# Editing a nanobody against a DUF3301 protein

The target is a DUF3301 domain-containing protein from Gammaproteobacteria.

Target sequence: MSDLLWLATLGTGLWYWWDTVRTQEIAREAGKRACRQAEVQFLDDSVERKRQWFRRNSLGRIQLCRLYFFEFTSDGSQRYQGRVVMFGQSAREVELDAYRIPDEEP

Starting nanobody, numbered sequentially: QVQLVESGGGLVQAGGSLRLSCAASGYIDDSYNFGWFRQAPGKEREGVAAMASDGILTLYADSVKGRFTISRDKGKNTVYLQMDSLKPEDTATYYCAAYKSFAYFGKPDQWGQGTQVTVSS

Modelled complex:
């Protein structure tokens, strides 16, 4: 009996570790892609998890959700903040804070 | 050529809500980005909210962050701006815009005719 509880605890911990690592990588790539789309520079090649919570999706399944922050720059002199909202392993929304764009000529 | 028609503007009391719609017609491919701009009388046109073609990347002006929400219905080629907690300073003509290059409130390729939003105190 205790061996089964120990194995279940290890399995749950391993899944959480894998899910956390995988989700952070997906969030990092989402932030990087968003910066490429907005023609700004993604800084430090990293994201920082700020929140974690659960939600129930439209199919009734429980999803682990996470909010990540990252930094970017438009002109190299000031750092701005962006956010990635993850539902499970899917990037649901990426938001960039307001930033200054240098004038661009065609 | 893309044609943009805004609707949903009007008069609302401060603290109220409005939902603007922008129907896109004509040639529309999957690479168009959409945004909302506004211009108060005597002021320069300013960006309010934008959404990239993937429906994931969004931008909001600091003055509207947390109050306005941009969304998109791909099935109907319609972009929405949900405006909550409206303030008198939000009074302006709101324009829908479409553009190919997603730069923060850059230079849109196409504009709608605009819809008036008036927020009374």
């Amino acid at each position: 009996m205790s061996d089964l509880l120990w194995l279940a605890t290890l399995g749950t911990g391993l899944w959480y570790w894998w899910d956390t690592v995988r989700t952070q990588e997906i969030a990092r790539e989402a932030g990087k892609r968003a910066c490429r789309q907005a023609e700004v520079q993604f800084l430090d090649d990293s994201v920082e998890r700020k929140r974690q919570w659960f939600r129930r999706n439209s199919l009734g399944r429980i999803q682990l959700c996470r909010l990540y922050f990252f930094e970017f720059t438009s002109d190299g002199s000031q750092r701005y903040q962006g956010r990635v909202v993850m539902f499970g392993q899917s990037a649901r929304e990426v938001e960039l804070d307001a930033y200054r764009i240098p004038d661009e000529e065609p | 050529q893309v044609q943009l028609v805004e609707s949903g503007g009007g008069l609302v009391q401060a603290g109220g809500s409005l939902r603007l719609s922008c129907a896109a017609s004509g040639y529309i491919d999957d690479s168009y980005n959409f945004g909302w701009f506004r211009q108060a009388p005597g002021k320069e046109r300013e960006g309010v909210a934008a959404m990239a073609s993937d429906g994931i990347l969004t931008l909001y002006a600091d003055s509207v962050k947390g109050r306005f929400t941009i969304s998109r219905d791909k099935g109907k080629n319609t972009v929405y701006l949900q405006m909550d907690s409206l303030k008198p300073e939000d009074t302006a003509t709101y324009y829908c815009a479409a553009y190919k290059s997603f730069a923060y409130f850059g230079k849109p390729d196409q504009w709608g005719q605009g819809t008036q939003v008036t927020v009374s105190s």

Every structure and binding effect described here is predicted by computation, not measured.

## Thr58 to Trp

What happens when the binder's Thr58, in CDR2, becomes Trp? Predicted affinity decreases sharply. Thr58 hydrogen-bonds to the target's Glu93, and its backbone pairs with Val94 and Leu96 along a target strand. The mutant cannot be placed reliably, perhaps because a rigid, bulky ring disturbs that pairing.

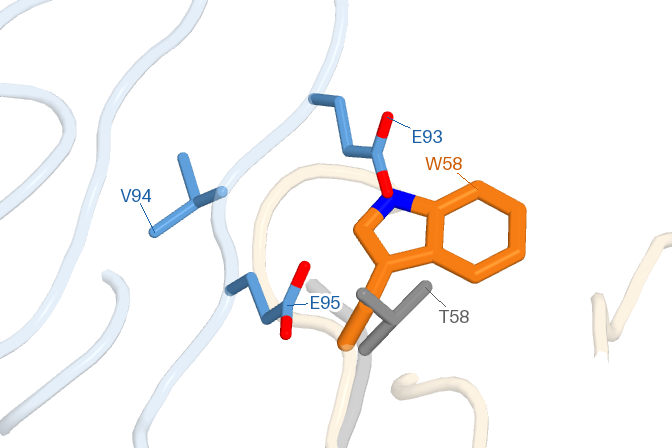
Thr58 to Trp, overlaid on the earlier pose near Glu93, Val94 and Glu95, with the old side chain gray, the new one orange and target residues blue. Dashes in these pictures mark polar contacts in a single prediction; the text counts only contacts that most of the models share.

## Asp54 to Pro

How does Pro fare in place of Asp54, also in CDR2? It ranks far worse. Asp54 hydrogen-bonds to Gln37 on a target helix. Proline's side chain cannot make that bond and also constrains the backbone, and either could explain why the mutant's pose is uncertain.

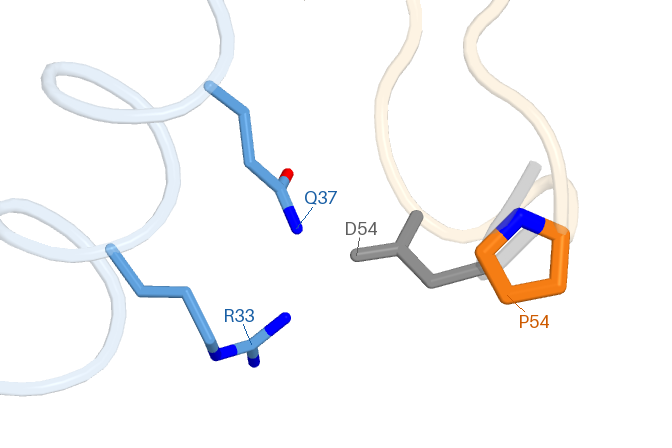
Asp54 to Pro, near the target's Arg33 and Gln37.

## Ala52 to Gly and Phe105 to Tyr

What about Gly at 52 in CDR2, together with Tyr at 105 in CDR3? The pair is predicted to boost binding and becomes the baseline. Position 52 only grazes the target's Gln37, before and after. Tyr105 brushes the target's Tyr99 and Ile101, whereas Phe had no consistent contact.

Elsewhere, the binder's Thr58 settles against Glu93 and its Leu59 against Asp97 and Ala98, while its Leu57 loses Val94. CDR2 may be seated a little differently, but neither edit can take the credit alone.

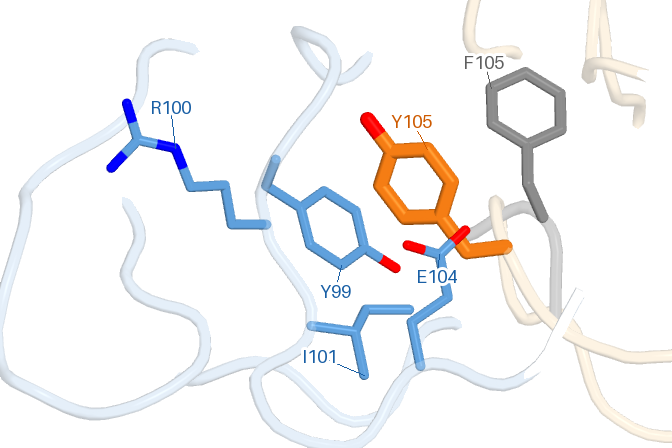
Phe105 to Tyr, near the target's Tyr99, Arg100, Ile101 and Glu104.

## Ser53 to Thr and Gly106 to Tyr

Does anything shift with Thr at 53 in CDR2 and Tyr at 106 in CDR3? Predicted affinity is essentially unchanged, so the baseline stays. Ser53 only skims the target's Gln37, while Thr53 hydrogen-bonds to it through its backbone. Tyr106 reaches the target's Ile101, where Gly had no lasting contact. Extra contacts do not always improve a prediction.

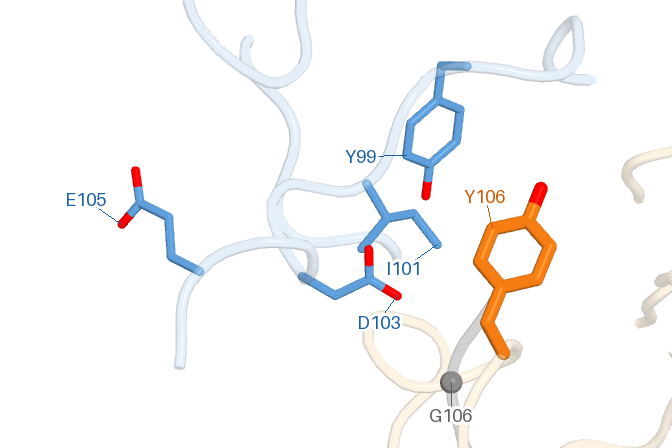
Gly106 to Tyr, near the target's Tyr99, Ile101, Asp103 and Glu105.

## Leu59 to Glu

What does Glu do in place of Leu59 in CDR2? By the model, this mutant is much less likely to bind. Leu59 lies across the target's Leu96, Asp97, Ala98 and Tyr99, and Glu leaves no dependable pose. A carboxylate probably suits this largely nonpolar patch poorly, especially beside the acidic Asp97.

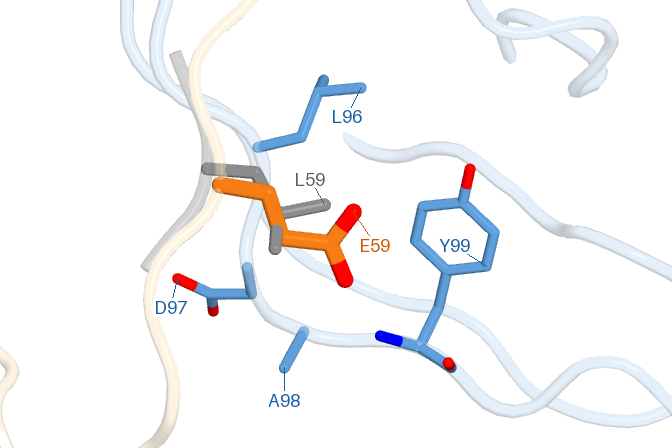
Leu59 to Glu, overlaid on the earlier pose near the target's Leu96 through Tyr99.

## Leu59 to Lys and Ser101 to Ala

And Lys at 59, combined with Ala at 101 in CDR3? The mutant ranks far below the baseline, with no clear placement. Ser101 had only a faint contact with the target's Glu39, so suspicion falls on replacing the well-packed Leu59. Either charge may be unwelcome there, though the second edit clouds the comparison.

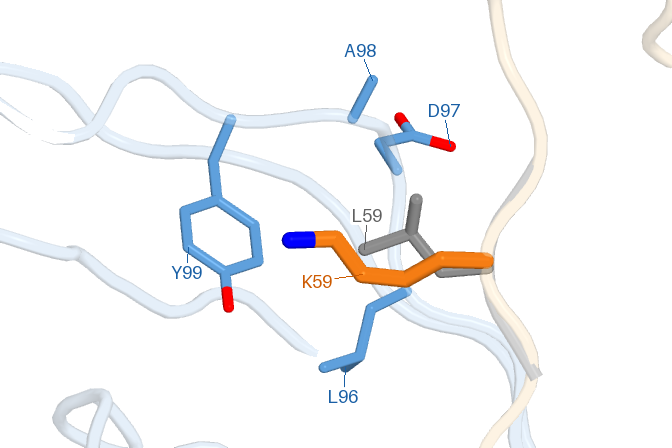
Leu59 to Lys, overlaid on the earlier pose near the target's Leu96 through Tyr99.

## Leu59 to His and Tyr105 to Arg

How do His at 59 and Arg at 105 work together? They are expected to hurt binding badly, and the model cannot settle on a complex. Leu59 and, more lightly, Tyr105 both touch the target's Tyr99. Making both more polar may spoil that shared nonpolar contact, but their effects cannot be separated.

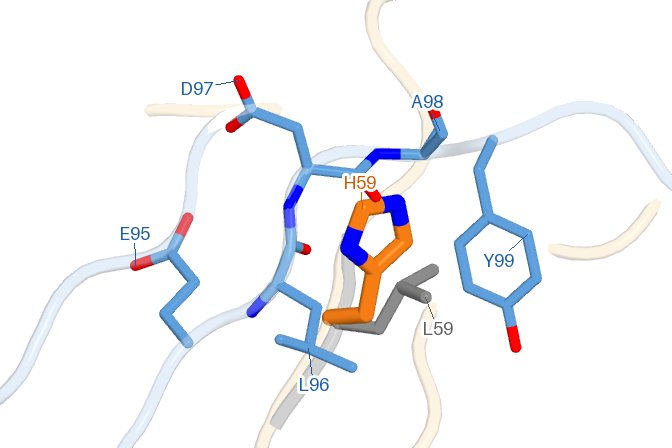
Leu59 to His, overlaid on the earlier pose near the target's Glu95 through Tyr99.

## Leu57 to Val and Thr58 to Asp

What if the CDR2 neighbours Leu57 and Thr58 become Val and Asp? Predicted affinity decreases steeply, and the pose becomes unreliable. Leu57 rests between the target's Gln37 and Leu96, a gap the shorter Val may not fill. Asp58 would turn a hydrogen bond with the target's Glu93 into a meeting of like charges. Either edit could be responsible.

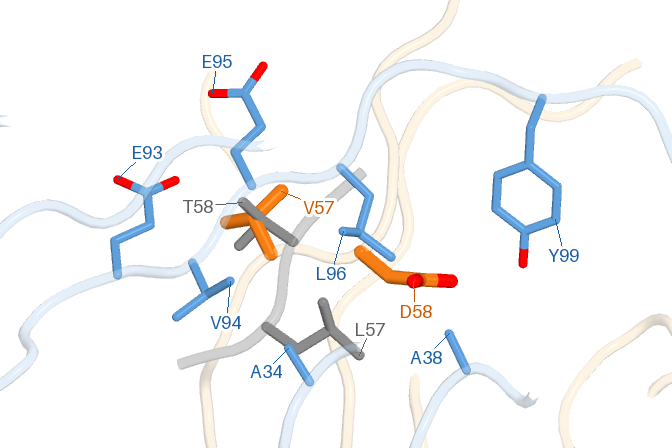
Leu57 to Val and Thr58 to Asp, overlaid on the earlier pose near the target's Ala34, Ala38 and Glu93 through Leu96.

## Gly52 to Ser and Asp54 to Ser

What comes of Ser at both 52 and 54? The pair is predicted to diminish binding greatly, leaving no trustworthy pose. Gly52 sits at the fringe of the target's Gln37, and Asp54 hydrogen-bonds to that residue. Ser54 may be too short to keep the bond, or Ser52 may crowd the loop.

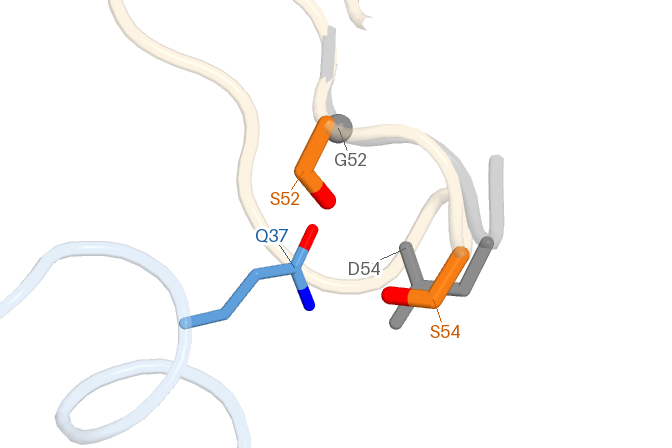
Gly52 to Ser and Asp54 to Ser, overlaid on the earlier pose near the target's Gln37.

## Asp54 to Leu

How does Leu alone do at 54? It ranks much worse, and its placement is uncertain. Leu resembles Asp in shape but cannot hydrogen-bond to the target's Gln37 through its side chain. That suggests the position needs Asp's chemistry as well as its outline.

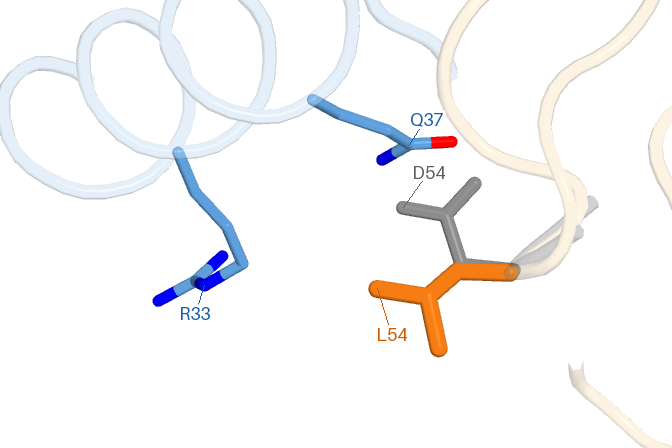
Asp54 to Leu, overlaid on the earlier pose near the target's Arg33 and Gln37.

## Asp54 to Arg

What about Arg at the same position? The model finds binding far less likely and offers no convincing complex. Arg is long, positive and a hydrogen-bond donor, unlike the Asp that meets the target's Gln37. Taken with Pro, Ser and Leu, it points to a need for a compact carboxylate.

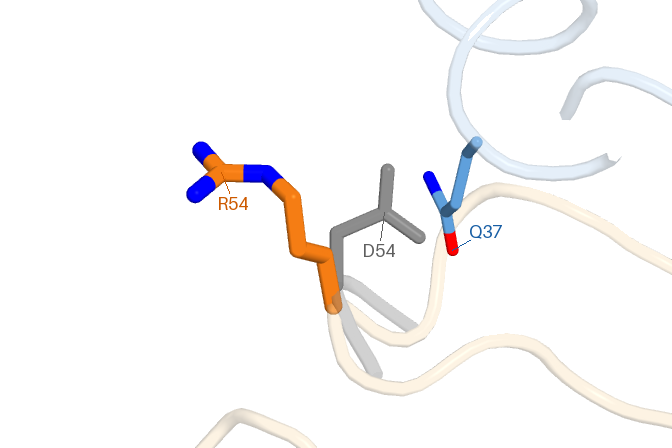
Asp54 to Arg, overlaid on the earlier pose near the target's Gln37.

## Thr58 to Lys

What follows when Thr58 becomes Lys? Predicted affinity increases, and this mutant is the new baseline. The hydrogen bond to the target's Glu93 gives way to a salt bridge, while the close packing there and the backbone pairing with Val94 and Leu96 survive. A flexible, positive side chain seems to suit this acidic spot, which fits the poor showing of the Trp and Asp mutants.

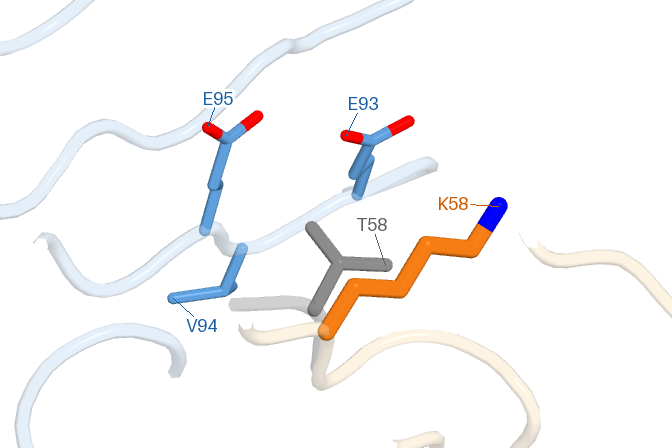
Thr58 to Lys, near the target's Glu93, Val94 and Glu95.

## Leu59 to Trp and Phe102 to Leu

How does Trp at 59 combine with Leu at 102 in CDR3? The mutant ranks far worse. In this baseline Leu59 leans on the target's Tyr99, and Trp keeps that contact while adding Leu96. Phe102 sits against the target's helical Ala38, but Leu102 loses it and only brushes Glu39. The missing ring may be the cost, though Trp's bulk could also matter.

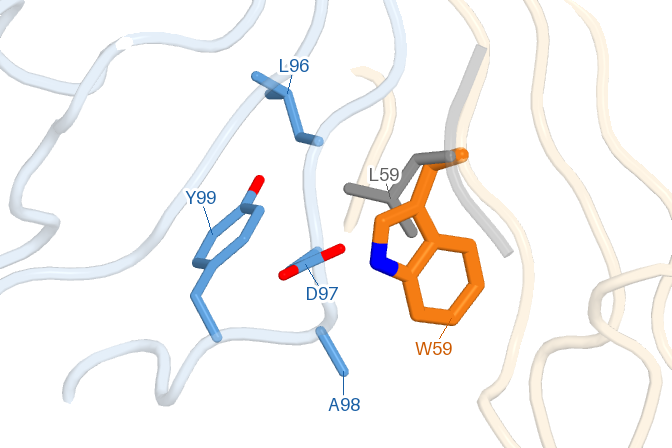
Leu59 to Trp, near the target's Leu96 through Tyr99.

## Tyr104 to Asn

Does swapping Tyr104 for Asn in CDR3 matter? The edit is expected to hurt binding and is not kept. Tyr104 touched the target's Tyr99 and Ile101 in the starting design, but has no stable contact in this baseline, and neither does Asn. The contacts leave the loss unexplained.

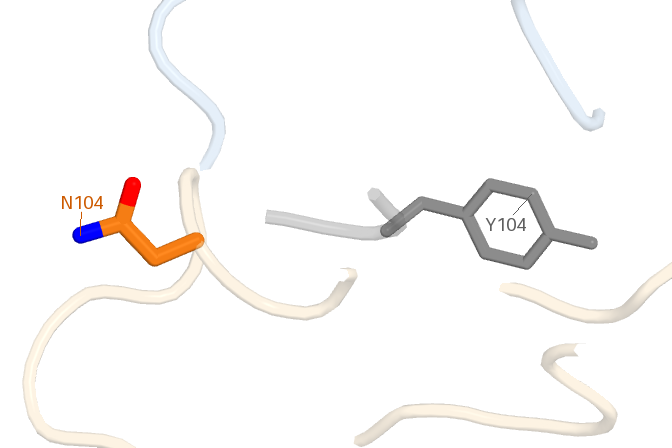
Tyr104 to Asn, with the old binder overlaid on the new pose and no target residue close enough to draw.

## Ser101 to Arg

What does Arg do in place of the binder's Ser101? The ranking hardly moves, and the baseline holds. A faint contact with the target's Glu39 becomes a salt bridge. Surface salt bridges compete with water and restrict flexible side chains, which may cancel the benefit here.

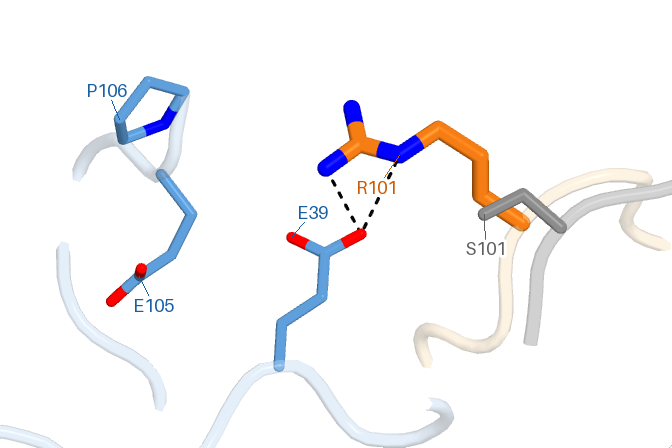
Ser101 to Arg, near the target's Glu39, Glu105 and Pro106.

## Ile56 to Trp and Leu59 to Ile

What is the effect of Trp at 56 and Ile at 59, both in CDR2? Predicted affinity decreases. Ile56 lies against the target's Glu93 and Val94. Trp keeps Val94 and the backbone pairing with it, but trades Glu93 for Ala30, Arg33, Ala34 and a hydrogen bond to the Ala91 backbone. Ile59 touches the target's Leu96 as well as Tyr99.

The binder's Leu57 and Tyr104 also pick up Val94 and Ala98, respectively. This broader interface does not account for the decline, and neither edit can be singled out.

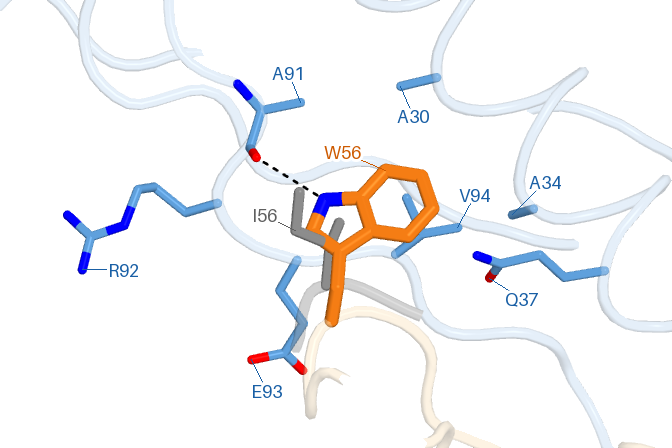
Ile56 to Trp, near the target's Ala30, Ala34, Gln37 and Ala91 through Val94.

## Tyr99 to Gly

What if the binder's own Tyr99, in CDR3, becomes Gly? The mutant ranks better and takes over as the baseline. Neither residue makes sustained contact with the target, so there is no direct explanation. Removing the ring might let CDR3 adopt a more suitable shape.

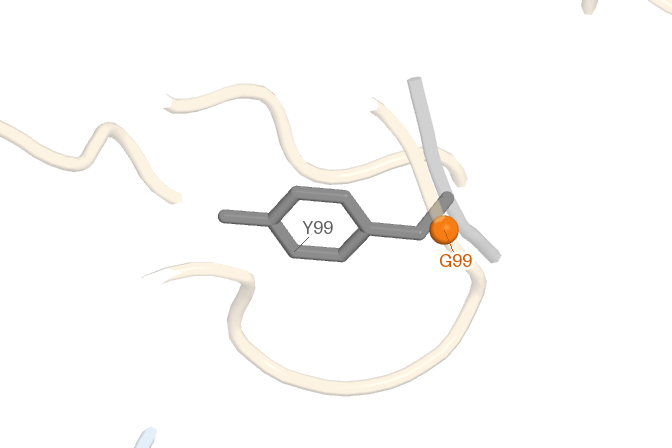
The binder's Tyr99 to Gly, with no target residue close enough to draw.

## Tyr105 to Val

How does Val compare with Tyr105? Predicted binding stays about level, and Tyr is retained. In this baseline Tyr105 nestles against the target's Tyr99 and Ile101 and hydrogen-bonds to the Tyr99 backbone. Val keeps only Ile101. The binder's Lys58 also loses its salt bridge, while its Lys65 is no longer near the target's like-charged Arg83. These changes may offset one another.

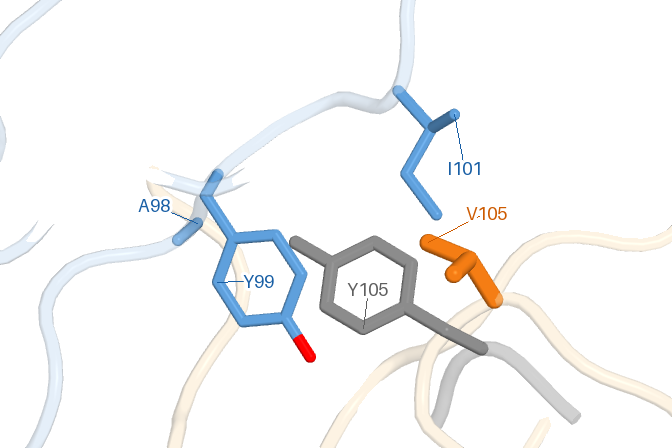
Tyr105 to Val, near the target's Ala98, Tyr99 and Ile101.

## What this target wants

The best design carries Ala52 to Gly, Thr58 to Lys, Tyr99 to Gly and Phe105 to Tyr. It ranks far better than the start, and its predicted interface is confident.

Final sequence: QVQLVESGGGLVQAGGSLRLSCAASGYIDDSYNFGWFRQAPGKEREGVAAMGSDGILKLYADSVKGRFTISRDKGKNTVYLQMDSLKPEDTATYYCAAGKSFAYYGKPDQWGQGTQVTVSS

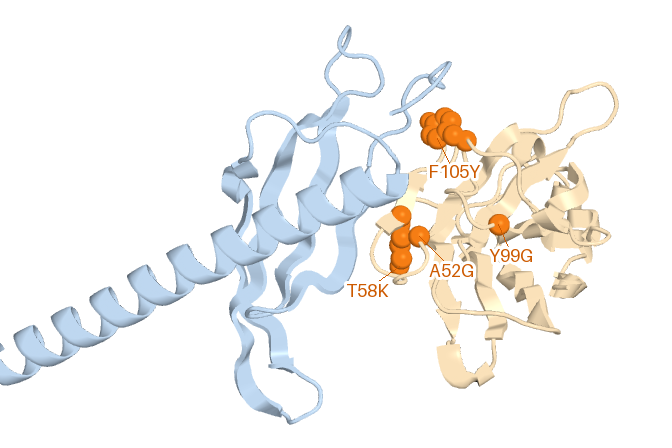
The final complex, with the target pale blue, the binder pale orange and side chains that differ from the start as orange spheres.

The predictions favor an interface carried by CDR2, with the backbone at binder positions 56 and 58 paired to the target's Val94 and Leu96. They favor Asp54 facing the target's Gln37, Lys58 facing Glu93, and aliphatic side chains at 56, 57 and 59, with Leu59 covering the target's Leu96 through Tyr99. The framework adds Tyr60 against Glu95 and Lys65 paired with Asp97, though neither was varied.

In CDR3, the preferred design has Phe102 on the target's Ala38, Tyr at 104 and Gly at 99. Position 105 accepts Tyr or Val beside the target's Ile101.

The predictions argue against replacing Asp54, or placing Trp at 58 or Glu at 59. On the weaker evidence of paired edits, they also disfavor Asp at 58, Trp at 56, and other replacements for Leu57, Leu59 and Phe102. Simply adding contacts at the edges brings no predicted gain.